The target is a putative toxin-antitoxin system toxin component of the PIN family, from Acidobacteriota.

Target sequence: MNKILRVIFDTNVLVAAARSRRGASYQLISFVPSSKFKLIVSLPLYFEYLDVLMRPDVRPKNLSDIEIVDVVNEIVSSAYYHDIYFLWRPWLKDRKDDMLLELAIASQADYVVTFNLKDFKEIDSFGTEAVVPSDFLKLVRNL

Starting minibinder sequence: NISREEYMRRLFIKTKALAGLLKAGGKTNDEVMEIVLRMQPYLGVTEEEMTAVIERALKELEEEQ

Predicted structure:
Amino acid sequence: MNKILRVIFDTNVLVAAARSRRGASYQLISFVPSSKFKLIVSLPLYFEYLDVLMRPDVRPKNLSDIEIVDVVNEIVSSAYYHDIYFLWRPWLKDRKDDMLLELAIASQADYVVTFNLKDFKEIDSFGTEAVVPSDFLKLVRNL
Amino acid sequence: NISREEYMRRLFIKTKALAGLLKAGGKTNDEVMEIVLRMQPYLGVTEEEMTAVIERALKELEEEQ
């Protein structure tokens, strides 16, 4: 059995997937559930997934709030739910980025998939690699 | 830049969704209350407001069974 990668999707992956069916983000979302990687989600990240898709400028057309919940639940249906206790100390500029870093450390994630690589400069010191969706898609396809 | 009313409406929807996931994963109503209430300090609501939102979410989930 091949190693299954432990992967966190930043909210901007879901935003990009909602805005275009033609990019790497949409393709990665459509692979879930995957035999190659398993999503890691925390309670705050789950709320952020819902929040970001409920925004009028992101909301998939013709979806109600309940339908957005259904979509997010489908995406996370096979994910590892990881209950984390918030750390007090900020490491990064963005509070959302601190949440993703905290989850990566607590869950021993292999990857954080994000468009904001610069915001995760020190994540390698915790054994996690930050990658953009197109590079992660390429990696998954070569497994 | 949303109203308090819209914020609370969305909070209820998200809380019910999360409570449903936790219940599907085998948590009891008491465990759901304990787990989700930990988020209260970060959500811009009082402890009383968050407790009421969680209680309503759990009640509605029970009614949907």
């Amino acid at each position: 059995m091949n190693k299954i990668l432990r992967v966190i999707f930043d909210t901007n992956v879901l935003v990009a997937a909602a805005r275009s069916r033609r990019g790497a983000s949409y393709q990665l979302i459509s692979f879930v559930p995957s035999s190659k990687f398993k999503l890691i989600v925390s309670l705050p990240l789950y709320f952020e997934y819902l929040d970001v898709l409920m925004r009028p400028d992101v909301r998939p057309k013709n979806l109600s709030d309940i339908e957005i919940v259904d979509v997010v639940n489908e995406i996370v249906s096979s994910a590892y739910y990881h209950d984390i206790y918030f750390l007090w100390r900020p490491w990064l500029k963005d509070r959302k980025d601190d949440m993703l870093l905290e989850l990566a450390i607590a869950s021993q994630a292999d990857y954080v998939v994000t468009f904001n690589l610069k915001d995760f400069k020190e994540i390698d010191s915790f054994g996690t690699e930050a990658v953009v969706p197109s590079d992660f898609l390429k990696l998954v396809r070569n497994l | 830049n949303i109203s308090r009313e819209e914020y609370m409406r969305r909070l209820f929807i998200k809380t019910k969704a999360l409570a449903g996931l936790l219940k599907a994963g085998g948590k009891t109503n008491d465990e759901v209350m304990e787990i989700v209430l930990r988020m209260q300090p970060y959500l811009g609501v009082t402890e009383e407001e968050m407790t009421a939102v969680i209680e309503r979410a759990l009640k509605e989930l029970e009614e949907e069974q």

All structures and binding outcomes here are predictions, with no experimental measurements behind them.

The first mutant carries two binder edits, K to M at position 14 and Y to Q at position 42, and predicted binding is improved. In the binder's first helix, K14 lies against target F47, L50 and D51, forming a salt bridge with D51. M14 gives up the bridge but keeps these neighbours and reaches target M54, so a flexible nonpolar chain may suit this largely hydrophobic patch. In the second helix, Q42 loses the contact Y42 makes with target F86. Neither edit can be credited alone, and both pass into the baseline, the best design so far.

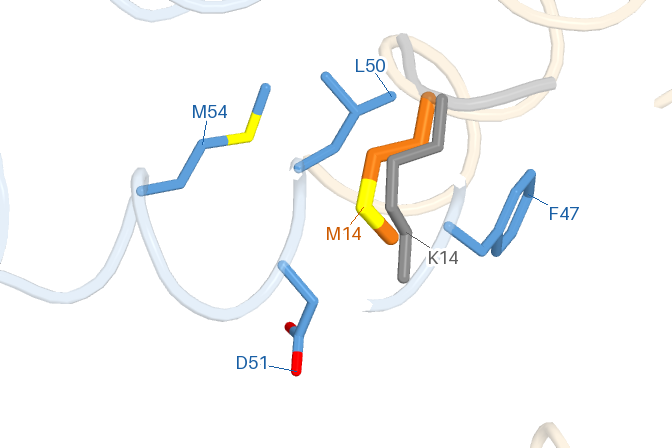
K to M at position 14 beside target F47, L50, D51 and M54, with the old side chain gray, the new one orange and target residues blue. Throughout, dashed lines are the polar contacts of just the one model drawn; the text counts only contacts that most of the models share.

Combining L to F at position 11 with I to T at position 13 sharply reduces predicted binding. In the baseline, these first-helix residues touch target F47 and D65, respectively, whereas the mutant has no reliable bound arrangement. Added bulk at 11 or lost nonpolar surface at 13 could be responsible.

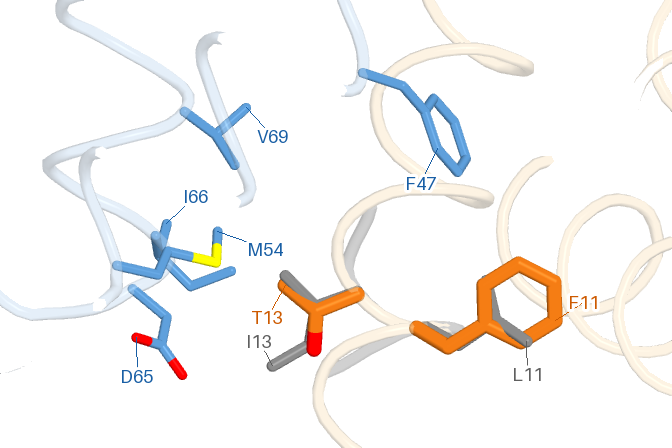
L to F at position 11 and I to T at position 13, overlaid on the baseline pose near target F47, M54, D65, I66 and V69.

With L to N at position 11 alone, the mutant scores far below the baseline. It cannot be placed on the target with confidence, which suggests that a small polar amide is a poor substitute for leucine against the ring of target F47.

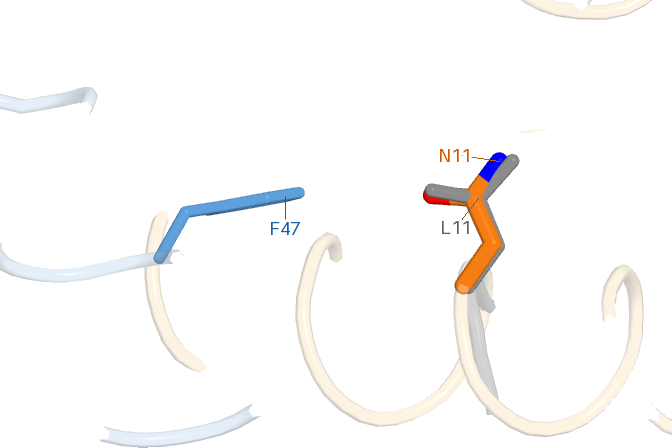
L to N at position 11, overlaid on the baseline pose beside target F47.

M to R at position 39 makes predicted binding much weaker. Binder M39 meets target F47 from the second helix, and with arginine no dependable complex emerges. A likely cause is the cost of bringing a charge into a hydrophobic contact.

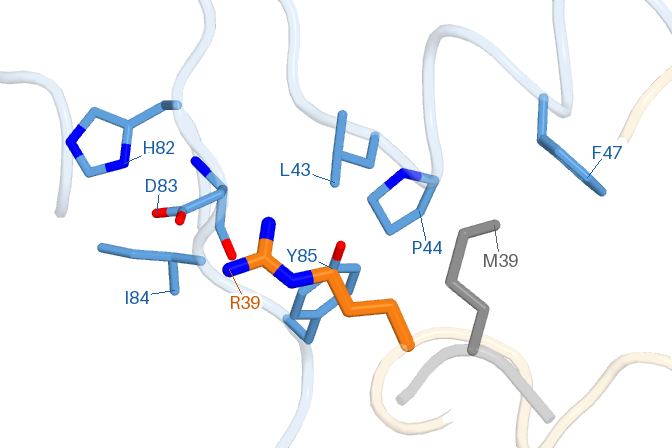
M to R at position 39, overlaid on the baseline pose near target L43, P44, F47 and D83.

The next mutant pairs L to N at position 11 with M to P at position 39 and greatly underperforms in silico. Both original side chains rest on target F47, and without them the pose is uncertain. Proline may disrupt the second helix, but N11 alone already causes a large loss.

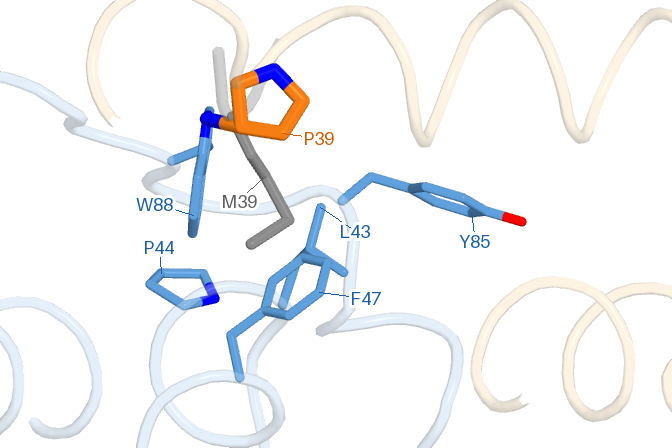
M to P at position 39, with target L43, P44, F47, Y85 and W88.

After L to H at position 21, the modelled interface deteriorates. Binder L21, in the first helix, sits against target Y46, while histidine instead contacts target Y81 and hydrogen-bonds to it. The new polar interaction apparently does not repay the lost hydrophobic packing.

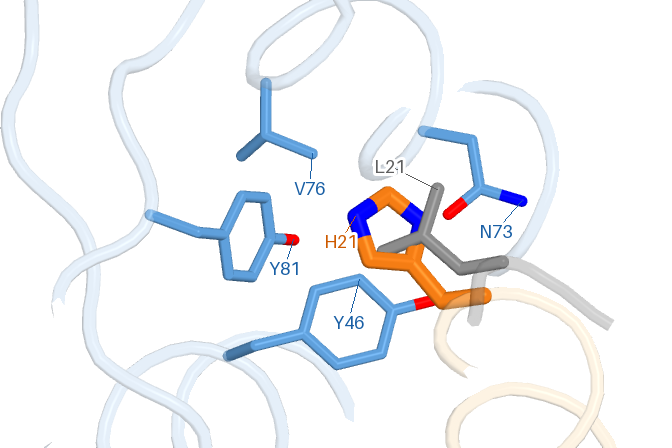
L to H at position 21, with target Y46, N73, V76 and Y81.

M to Y at position 14 together with L to M at position 21 strongly reduces predicted binding. Baseline M14 fits among target F47, L50, D51 and M54, and L21 covers target Y46, but the mutant has no well-defined placement. A rigid ring may fit poorly at 14, although the two edits are not separated.

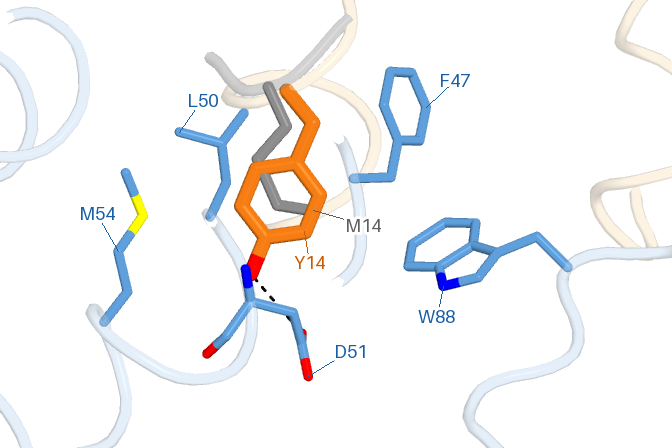
M to Y at position 14, with target F47, L50, D51, M54 and W88.

The mutant with L to K at position 21 scores far below the baseline. Lysine retains target Y46 and adds Y81, and binder R10 gains contact with target M54. These contacts do not explain the loss, though a charge beside the aromatic rings may be costly to shield from water.

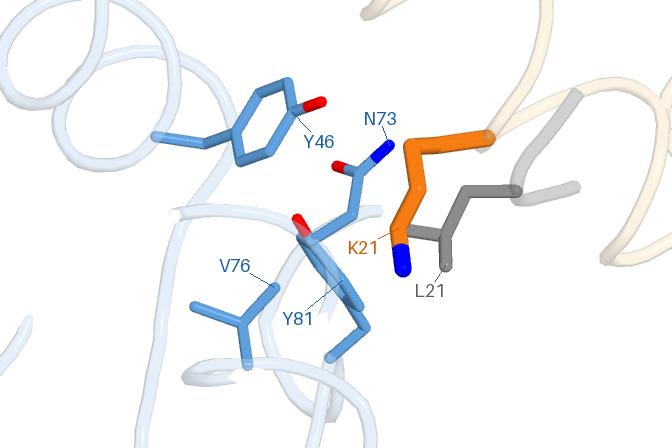
L to K at position 21, with target Y46, N73, V76 and Y81.

With M to R at position 14, predicted binding is much weaker. Methionine's fit against target F47, L50, D51 and M54 gives way to an unreliable pose. Arginine could in principle pair with D51 as the starting lysine does, so its broad, strongly hydrated end group may matter more than charge alone.

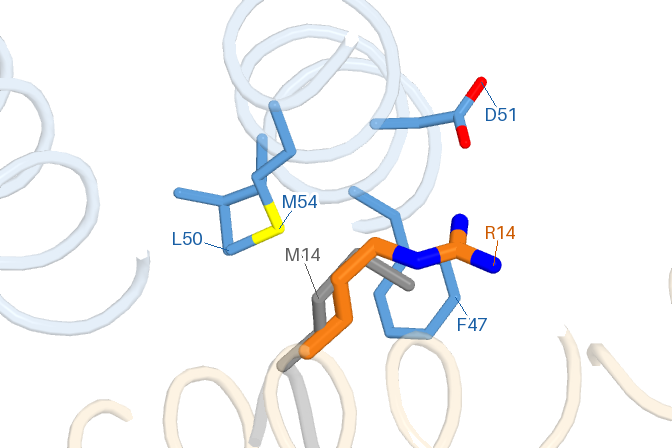
M to R at position 14, with target F47, L50, D51 and M54.

Q to K at position 42 underperforms in silico. Glutamine has no persistent partner, whereas lysine forms a salt bridge with target D94, and binder R10 picks up target M54. The gains leave the decline unexplained, and show that an extra salt bridge need not improve a design.

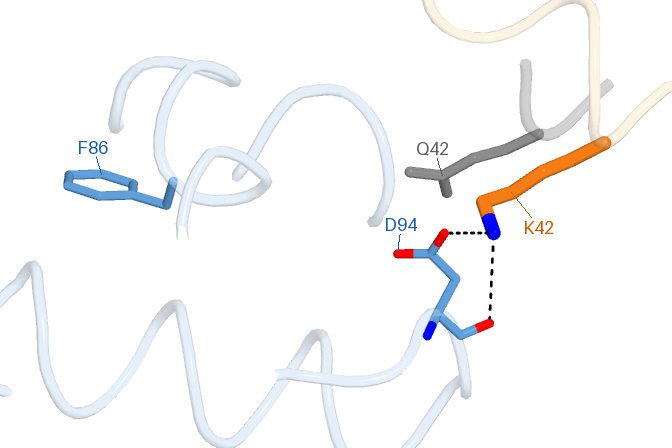
Q to K at position 42, with target F86 and D94.

When L to M at position 21 accompanies Q to F at position 42, predicted binding is reduced. M21 keeps target Y46 and reaches Y81, F42 stays as unengaged as glutamine, and binder K27 gains a salt bridge to target D83. The contacts offer no clear cause; methionine's flexibility or an unpartnered hydrophobic ring might contribute.

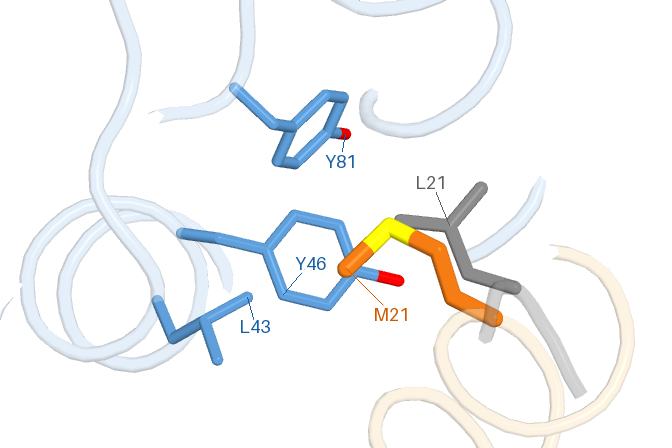
L to M at position 21, with target L43, Y46 and Y81.

A mutant with M to F at position 14 and Q to G at position 42 scores far below the baseline. No credible pose is found. Like tyrosine, phenylalanine may be too rigid for methionine's place by target F47, L50 and M54. Glycine removes no lasting contact at 42 but could loosen the second helix, so the cause remains open.

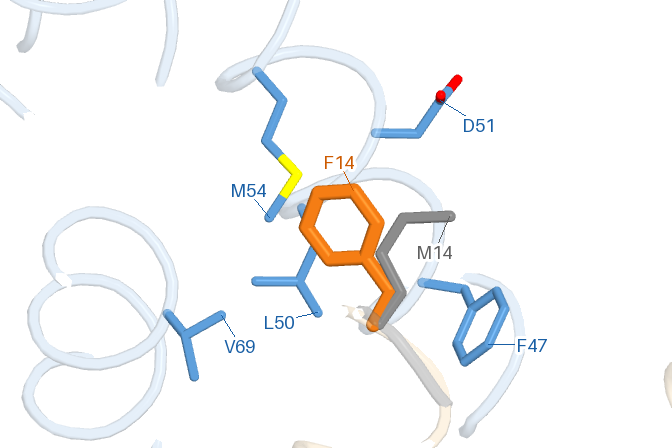
M to F at position 14, overlaid on the baseline pose near target F47, L50, D51, M54 and V69.

With A to G at position 17, the modelled interface improves. Alanine, in the first helix, touches target V69, while glycine makes a backbone hydrogen bond to target N73 in a shifted pose. Binder R10 gains a salt bridge to target D65, I13 reaches target I66, and the L18 backbone hydrogen-bonds to target Y46, although M14 leaves target D51. Removing the methyl group plausibly lets the helix settle closer. This mutant becomes the baseline.

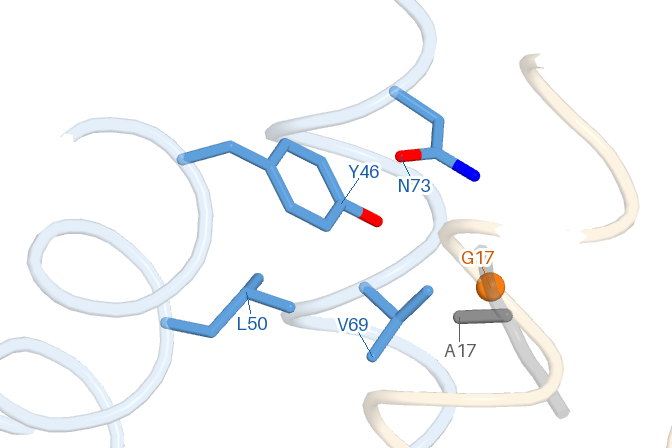
A to G at position 17, with target Y46, L50, V69 and N73.

I to K at position 13 plus L to V at position 43 leaves predicted binding essentially unchanged. K13 loses isoleucine's contacts with target D65 and I66, and binder residue 43, in the second helix, trades target F47 for target L43 and Y46. Because the pose differs, this may be a comparable alternative fit that says little about either edit in the baseline pose. Neither is kept.

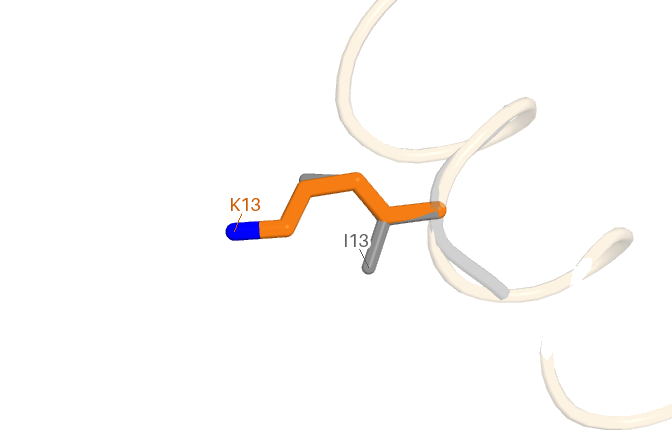
I to K at position 13, with the baseline binder overlaid on the new pose and no target residue near enough to draw.

L to N at position 21 with G to S at position 25 makes predicted binding much weaker. In the current baseline, L21 lies against target Y46, V76 and S77; asparagine exchanges these for contact and a hydrogen bond with target Y81. Position 25, also in the first helix, has no stable partner either way. Binder M14 regains target D51 and R38 meets target Y85, but the R10 bridge to target D65 breaks. Lost leucine packing is the likelier cause, though S25 cannot be excluded.

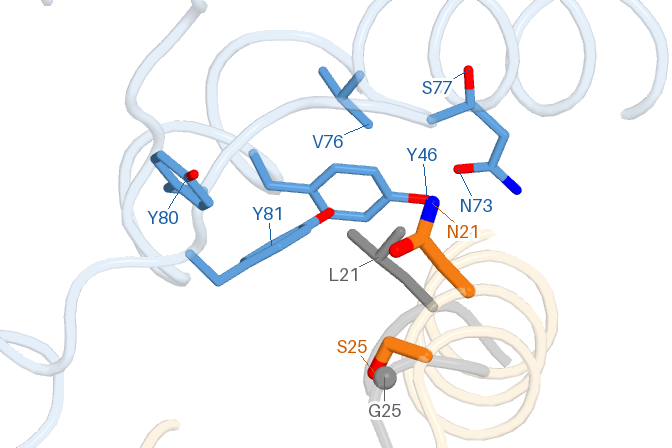
L to N at position 21 and G to S at position 25, with target Y46, V76, S77 and Y81.

On its own, L to Q at position 21 greatly underperforms in silico. Leucine's seat on target Y46, V76 and S77 is replaced by no trustworthy pose. As with histidine, lysine and asparagine, a polar group appears ill suited to this site.

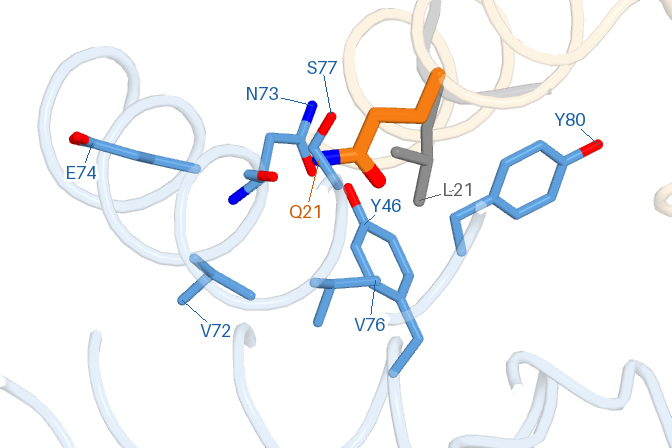
L to Q at position 21, overlaid on the baseline pose near target Y46, N73, V76 and S77.

I to M at position 35 makes predicted binding stronger. Both side chains reach from the second helix to target L43, so no change of partner explains the gain. The longer, unbranched methionine may adapt better to that leucine. The edit is kept.

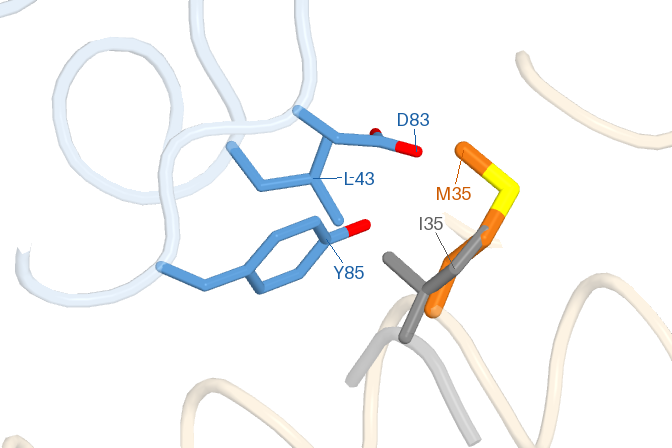
I to M at position 35, with target L43, D83 and Y85.

This mutant is the best design overall and scores far above the start, with a confidently predicted interface. It carries K to M at position 14, A to G at position 17, I to M at position 35 and Y to Q at position 42.

Final sequence: NISREEYMRRLFIMTKGLAGLLKAGGKTNDEVMEMVLRMQPQLGVTEEEMTAVIERALKELEEEQ

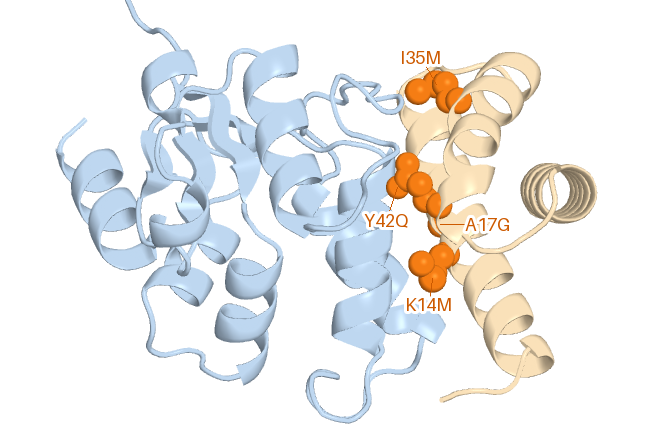
The whole final complex, with the target pale blue, the binder pale orange and side chains that differ from the start as orange spheres.

For this target, the predictions favor a binder that covers the helical surface formed by target L43, Y46, F47, L50 and M54 with nonpolar, nonaromatic side chains. On the binder's first helix, that means methionine at 14 against target F47, L50 and M54, leucine at 18 against target L43, Y46 and F47, and leucine at 21 against target Y46, V76, S77 and Y81. Leucine is also preferred at 11. On the second helix, M35 meets target L43, M39 spans target L43, P44 and F47, and the binder's own L43 adds to the cover of F47.

Glycine is favored over alanine at 17, where it accompanies backbone hydrogen bonds to target N73 and Y46. Binder R9 and R10 supply positive charge for target D65, with I13 resting on target D65 and I66. The roles of R9, R10 and L18 are inferred from contacts alone, and like charges remain close between binder E6 and target D65 and between binder R10 and target R59.

The predictions disfavor polar or charged replacements at binder positions 11, 21 and 39, and arginine at 14. Aromatic rings at 14 and proline at 39 also look unfavorable, although they appear only alongside other edits. Position 42 needs no target contact, and glutamine is preferred there to lysine. A new hydrogen bond or salt bridge does not by itself strengthen predicted binding, particularly when it comes at the expense of hydrophobic packing.